The target was a bacterial transposase IS200-like domain-containing protein, possibly one domain of it: MRKTRILQQGATYHVVAKSNRGEFILNSDEMKEMFLCILERAKKKFNFKLKHYCIMSNHIHLLIEPAPGTSLSKLMQWILSVFAIHFNKMFGLIGHVWYDRFKSKIIRSFQQLINTLQYISDNPVKAGICKESRNYAYSGLYEFKRKRYRLLNPEIYFLWLNLII

The starting design was a 65-residue minibinder: SLSPDEREYFEQNPRVVAGAKQMTIDLLKSGELKSKRMRRKAHQLVVSLEEKSAELKRERAEAEQ

The binder's two helices lay across a largely hydrophobic site that included target Ile6, Phe158, Leu159 and Leu163. The loop between the helices met target Thr4 and Phe110, while the early part of helix 1 reached a target loop carrying Lys147 and Tyr149. All structures and binding effects described here were computed, not measured.

Each mutant was made from the best design so far, called the template, and every change was in the binder.

## Mutant 1

Glu11 was changed to Asn and Glu32 to Ser. Glu11, in helix 1, had only grazed target Phe158. Glu32, in the loop, had rested against target Thr4, Ser109 and Phe110 and hydrogen-bonded to the Phe110 backbone. Predicted binding, given these changes, dropped. The mutant could not be placed reliably on the target, perhaps because serine was too short to keep that bond, though either change could have been responsible.

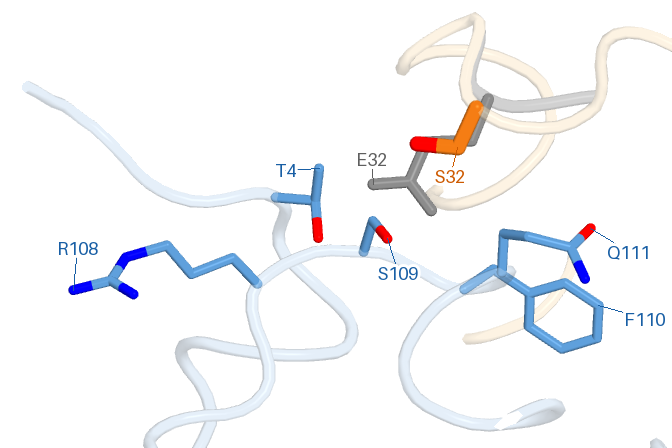
Glu32 to Ser near target Thr4, Ser109 and Phe110, with the old side chain gray, the new one orange and target residues blue. Throughout, dashed lines are the polar contacts of just the one model drawn; some don't hold up in repeat predictions, and the text doesn't count them.

## Mutant 2

Glu32, with the same loop contacts, was changed to Ile alone. The binding outlook was likely negative, and no dependable pose emerged. Isoleucine offers hydrophobic surface but its side chain cannot hydrogen-bond, which suggested that the bond to the target backbone helped anchor the loop.

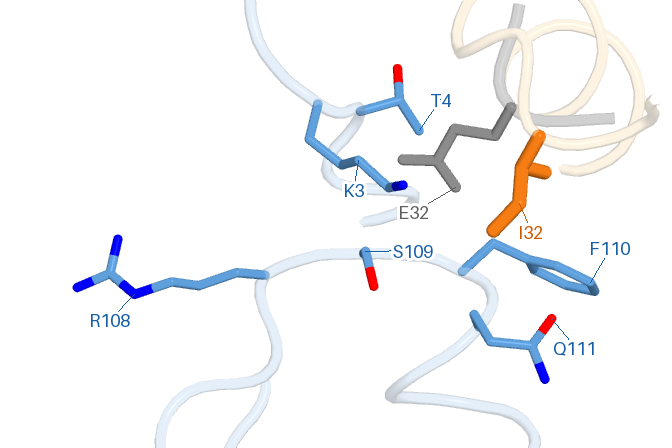
Glu32 to Ile beside target Thr4, Ser109 and Phe110.

## Mutant 3

Leu2 was changed to Val and Ala42 to Leu. Leu2, near the N-terminus, had lain against target Phe144, Phe158 and Leu161, while Ala42, in helix 2, had just reached target Leu163. For modelled binding, the result was a gain over the template, and this mutant took its place.

The pose shifted. Val2 held no steady contact, Leu42 settled against target Leu163, and binder Val16 met target Phe158. Binder Phe10, Glu32 and Leu45 lost touch with target Tyr149, Ser109 and Leu163, respectively. Fuller hydrophobic packing at position 42 may have helped, but the two changes were not separated.

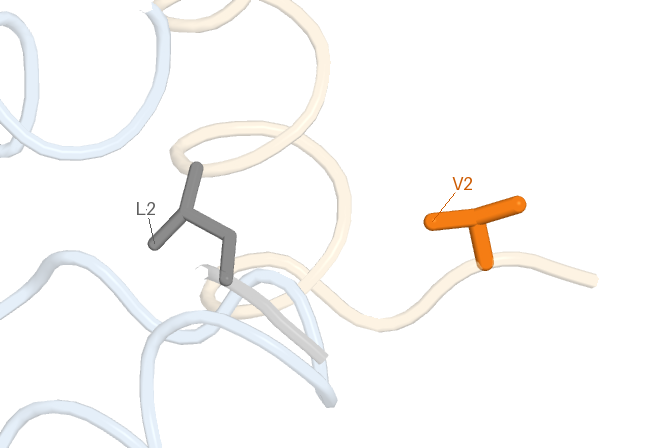
Leu2 to Val, with the old binder laid onto the new pose and no target residue close enough to draw.

## Mutant 4

Asp5 was changed to Ser, Ala20 to Leu and Ser30 to Tyr, all in helix 1. Asp5 had lacked a steady partner, Ala20 had sat against target Glu155 and Phe158, and Ser30 had touched target Thr4. Predicted binding fell sharply, leaving no trustworthy pose. Leucine or tyrosine may have been too bulky where a small side chain had already reached the target.

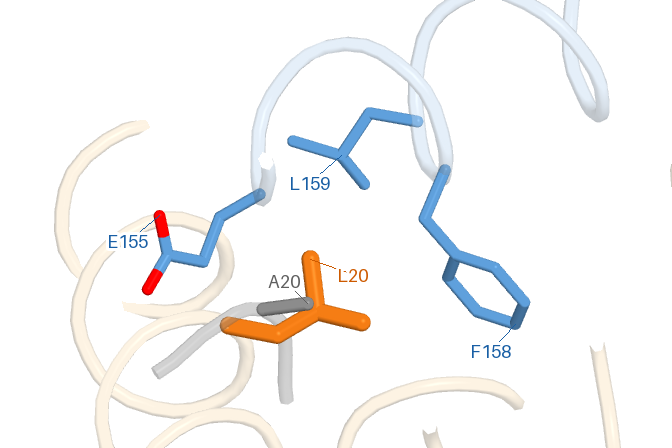
Ala20 to Leu beside target Glu155, Phe158 and Leu159.

## Mutant 5

Tyr9 was changed to Pro and Lys41 to Tyr. Tyr9 had lain along target Arg148, Tyr149 and Arg150. Lys41 had touched target Leu163 and hydrogen-bonded to the backbone there and at Ile165, while its own backbone bonded to target Asn162. The computed binding outlook was strongly negative, and the binder's placement became uncertain. Proline could have disturbed helix 1, and tyrosine was probably a poor substitute for lysine's flexible reach toward backbone carbonyls.

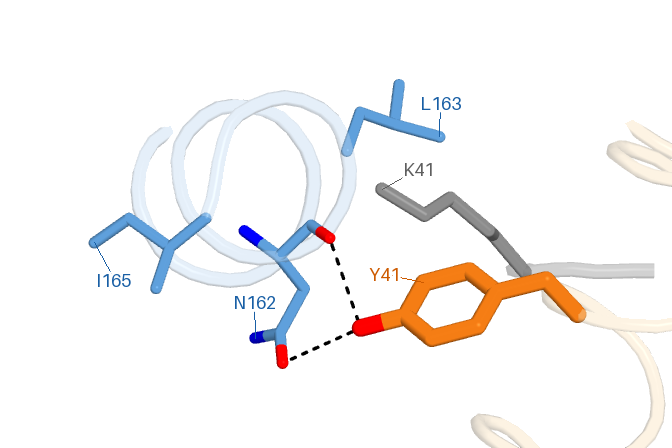
Lys41 to Tyr beside target Asn162, Leu163 and Ile165.

## Mutant 6

Asp5, which had no lasting target contact, was changed to Glu. The predicted result for binding was a gain, and this became the template. Glu5 found no steady partner either, and the only new feature was binder Lys52 approaching the like-charged target Lys147. The contacts did not explain the gain, although glutamate generally suits a helix better than aspartate.

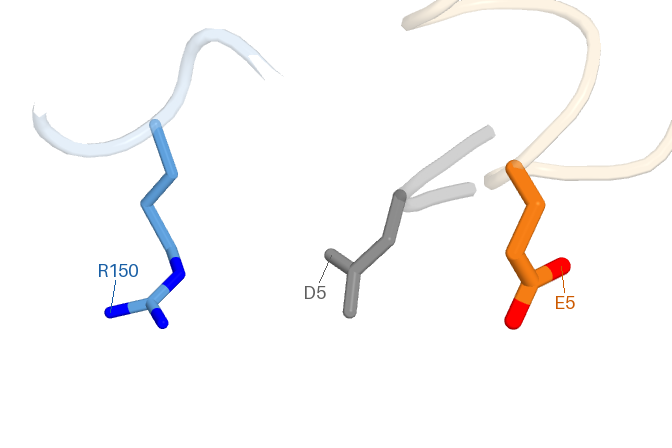
Asp5 to Glu, shown with target Arg150.

## Mutant 7

Gln12 was changed to Ala, Ala20 to Pro and Lys52 to Gln. Gln12 had brushed target Tyr149 and Arg150, Ala20 had met target Glu155 and Phe158, and Lys52 had sat near target Lys147. Expected binding dropped steeply, with no reliable pose. A proline in the middle of helix 1 plausibly cost more than any relief of charge repulsion could repay.

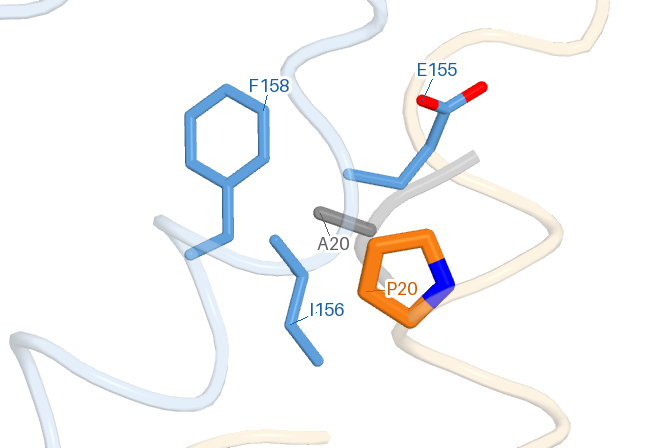
Ala20 to Pro beside target Glu155, Ile156 and Phe158.

## Mutant 8

Leu42, which had leaned on target Leu163, was changed to His. The predicted binding outlook was very unfavorable, and the complex was poorly defined. Histidine's polar ring probably matched the target leucine badly, so this single change argued for a hydrophobic side chain here.

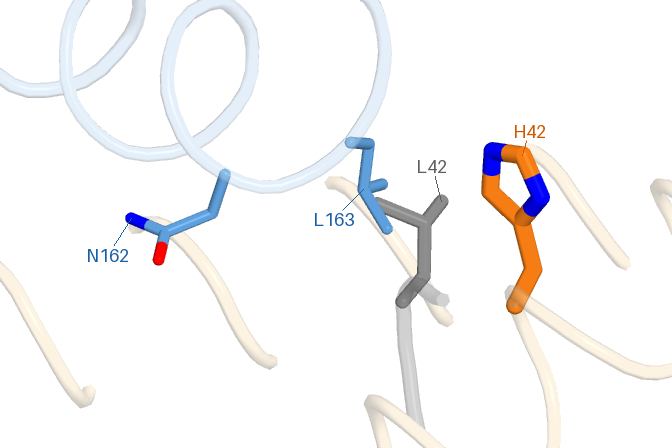
Leu42 to His beside target Asn162 and Leu163.

## Mutant 9

His43, in helix 2 with no steady target partner, was changed to Glu. The result for computed binding was a large loss relative to the template. No convincing pose remained, and direct contacts offered no explanation.

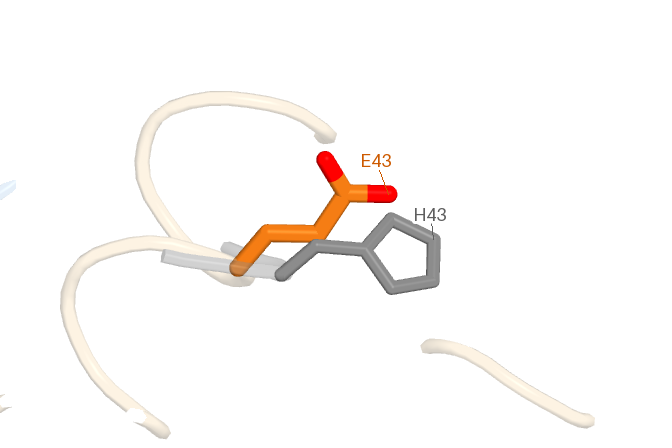
His43 to Glu, laid onto the template's pose, with no target residue close enough to draw.

## Mutant 10

Lys57, farther along helix 2 and also without a lasting target contact, was changed to Glu. Modelled binding dropped greatly, and the binder could not be positioned with confidence. Again the contacts gave no reason, though reversing the charge might have upset interactions within the binder.

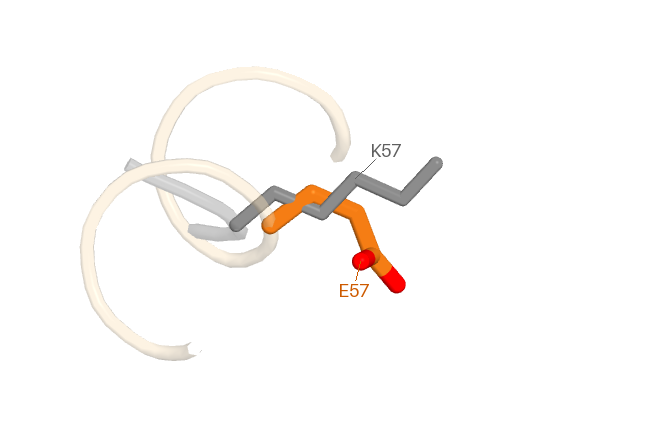
Lys57 to Glu, laid onto the template's pose, with no target residue within drawing range.

## Mutant 11

Val17 was changed to Gly, Leu33 to Phe and Leu45 to Lys. Val17 had skimmed target Phe158, Leu33 had met target Phe110 from the loop, and Leu45 had covered target Leu159 and Asn162 from helix 2. The binding outlook was predicted to be much poorer, and no clear pose formed. Glycine could have loosened helix 1, phenylalanine crowded the loop, or lysine brought a charge onto hydrophobic surface.

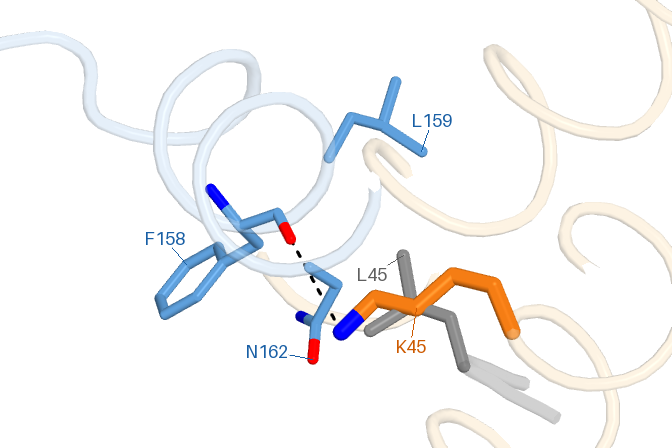
Leu45 to Lys beside target Phe158, Leu159 and Asn162.

## Mutant 12

Glu5 was changed back to Asp, Pro14 to Leu and Ser53 to Ala. None of the old residues had touched the target consistently. The result for predicted binding was a large gain, and all three changes passed into the template.

Asp5 now formed a salt bridge with target Arg148, which binder Tyr9 also touched. Binder Gln12 lay against target Tyr149 and hydrogen-bonded to its backbone. Leu14 and Ala53 made no steady target contacts, yet they were the only differences from mutant 3, so one or both evidently mattered. Both favor helices more than the residues they replaced, and a steadier helix 1 may have presented its side chains better to the target loop.

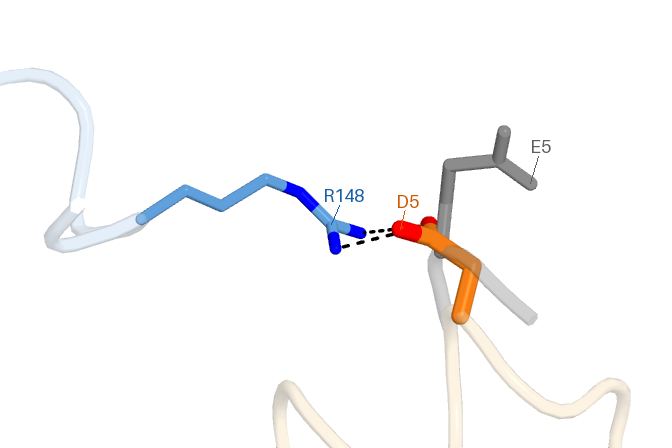
Glu5 to Asp beside target Arg148.

## Mutant 13

Gln12 was changed to Val, Asn13 to His and Ala20 to Arg. Gln12 and Asn13 had hydrogen-bonded to the target backbone at Tyr149 and Lys147, respectively, and Ala20 had nestled against target Glu155 and Phe158. Computed binding fell far below the template's, without a credible pose. Valine's side chain could not keep its predecessor's bond, and arginine may have been too large despite the nearby negative charge.

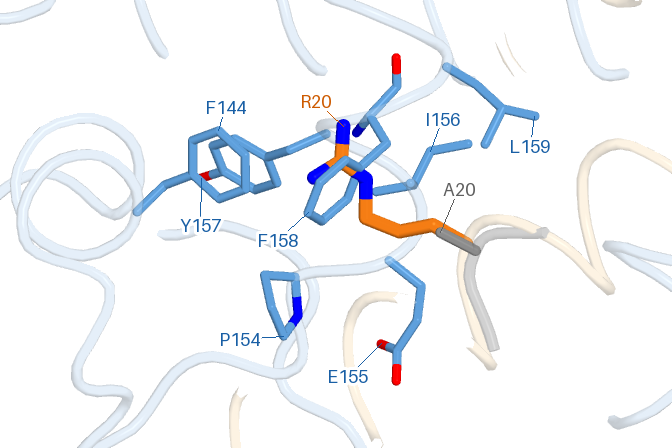
Ala20 to Arg, laid onto the template's pose, among target residues including Glu155, Phe158 and Leu159.

## Mutant 14

Ala20 was changed to Val and Glu32 to Phe. Ala20 had adjoined target Glu155 and Phe158, while Glu32 had touched target Thr4 and Phe110 and bonded to the latter's backbone. The modelled binding outlook was strongly negative, and the pose was unresolved. Phenylalanine, like isoleucine earlier, could not supply that hydrogen bond, and branched valine may have added crowding.

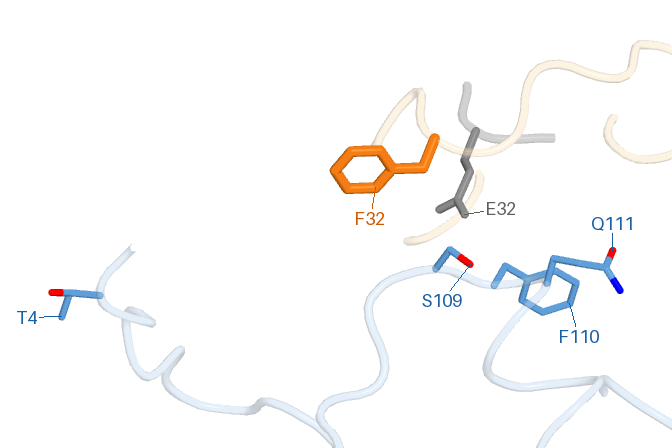
Glu32 to Phe beside target Thr4, Ser109 and Phe110.

## Mutant 15

Val16 and Ala20 were both changed to Phe, and Leu33 to Val. Val16 had fitted against target Tyr149, Pro154 and Phe158, Ala20 against target Glu155 and Phe158, and Leu33 against target Phe110. The predicted result was a heavy loss of binding, with no secure placement. Two rings a helical turn apart probably overfilled the space around target Phe158, and the shorter Val33 may have weakened the loop's packing.

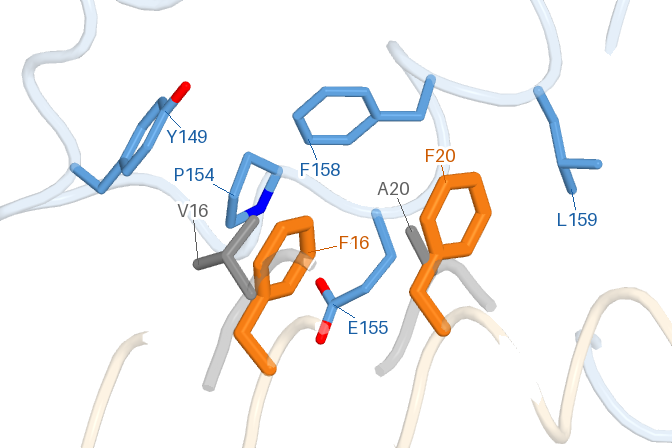
Val16 to Phe and Ala20 to Phe near target Tyr149, Pro154, Glu155 and Phe158.

## Mutant 16

Ser30 was changed to Pro and Lys41 to Glu. Ser30 had no steady contact in this template. Lys41 had touched target Leu163, bonded to the backbone of target Ile165, and bonded through its own backbone to target Asn162. Predicted binding dropped sharply.

Pro30 found no lasting partner, and Glu41 only grazed target Leu163. Binder Asp5 and Tyr9 lost target Arg148, and binder Asn13 lost its bond to target Lys147. Binder Val17 gained contact with target Phe158, while binder Lys29 pressed against the like-charged target Arg5. A carboxylate cannot donate hydrogen bonds as lysine does, which may have loosened helix 2, though the proline could also have contributed.

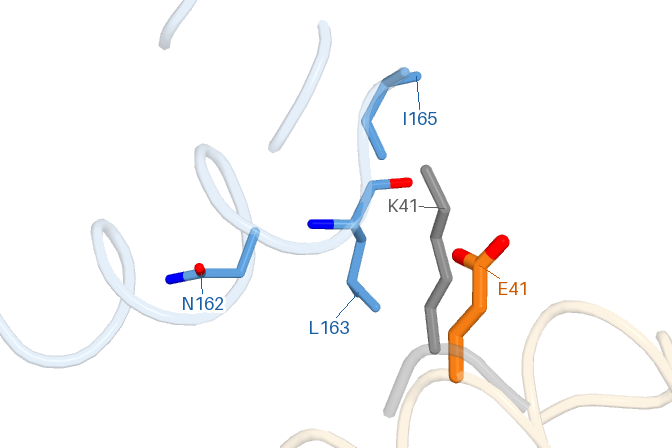
Lys41 to Glu beside target Asn162, Leu163 and Ile165.

## The best design and what the target favored

Mutant 12 was the best overall, with far better predicted binding than the start: SVSPDEREYFEQNLRVVAGAKQMTIDLLKSGELKSKRMRRKLHQLVVSLEEKAAELKRERAEAEQ

Its net changes were Leu2 to Val, Pro14 to Leu, Ala42 to Leu and Ser53 to Ala, and its interface was modelled with confidence.

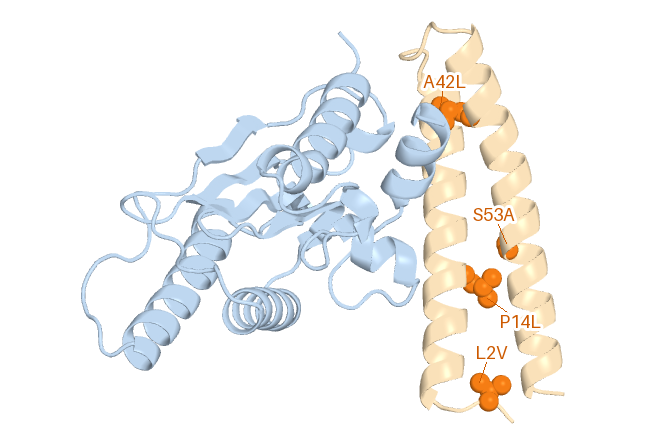
The final complex, with the target pale blue, the binder pale orange and side chains that differ from the start as orange spheres.

The predictions favored an aliphatic binding face. Binder Val16, Ala20 and Leu49 surrounded target Phe158, binder Met23 and Leu45 met target Leu159, binder Met38 and Leu42 covered target Leu163, and binder Leu27 and Leu33 held target Phe110. Around that face they favored polar side chains able to reach the target backbone, namely binder Gln12, Asn13, Glu32 and Lys41, along with Asp5 opposite target Arg148. Single changes supported Glu32 and Leu42 most directly, while the rest was inferred from combined changes or contacts alone.

The predictions also favored keeping binder position 20 small, since every replacement fared far worse, although none was tried alone. They argued against prolines in the helices, polar or charged residues on the hydrophobic face, and removing hydrogen bonds to the target backbone. Away from the interface, they favored helix-forming residues at binder positions 14 and 53, taken together, and avoiding glutamate at positions 43 and 57.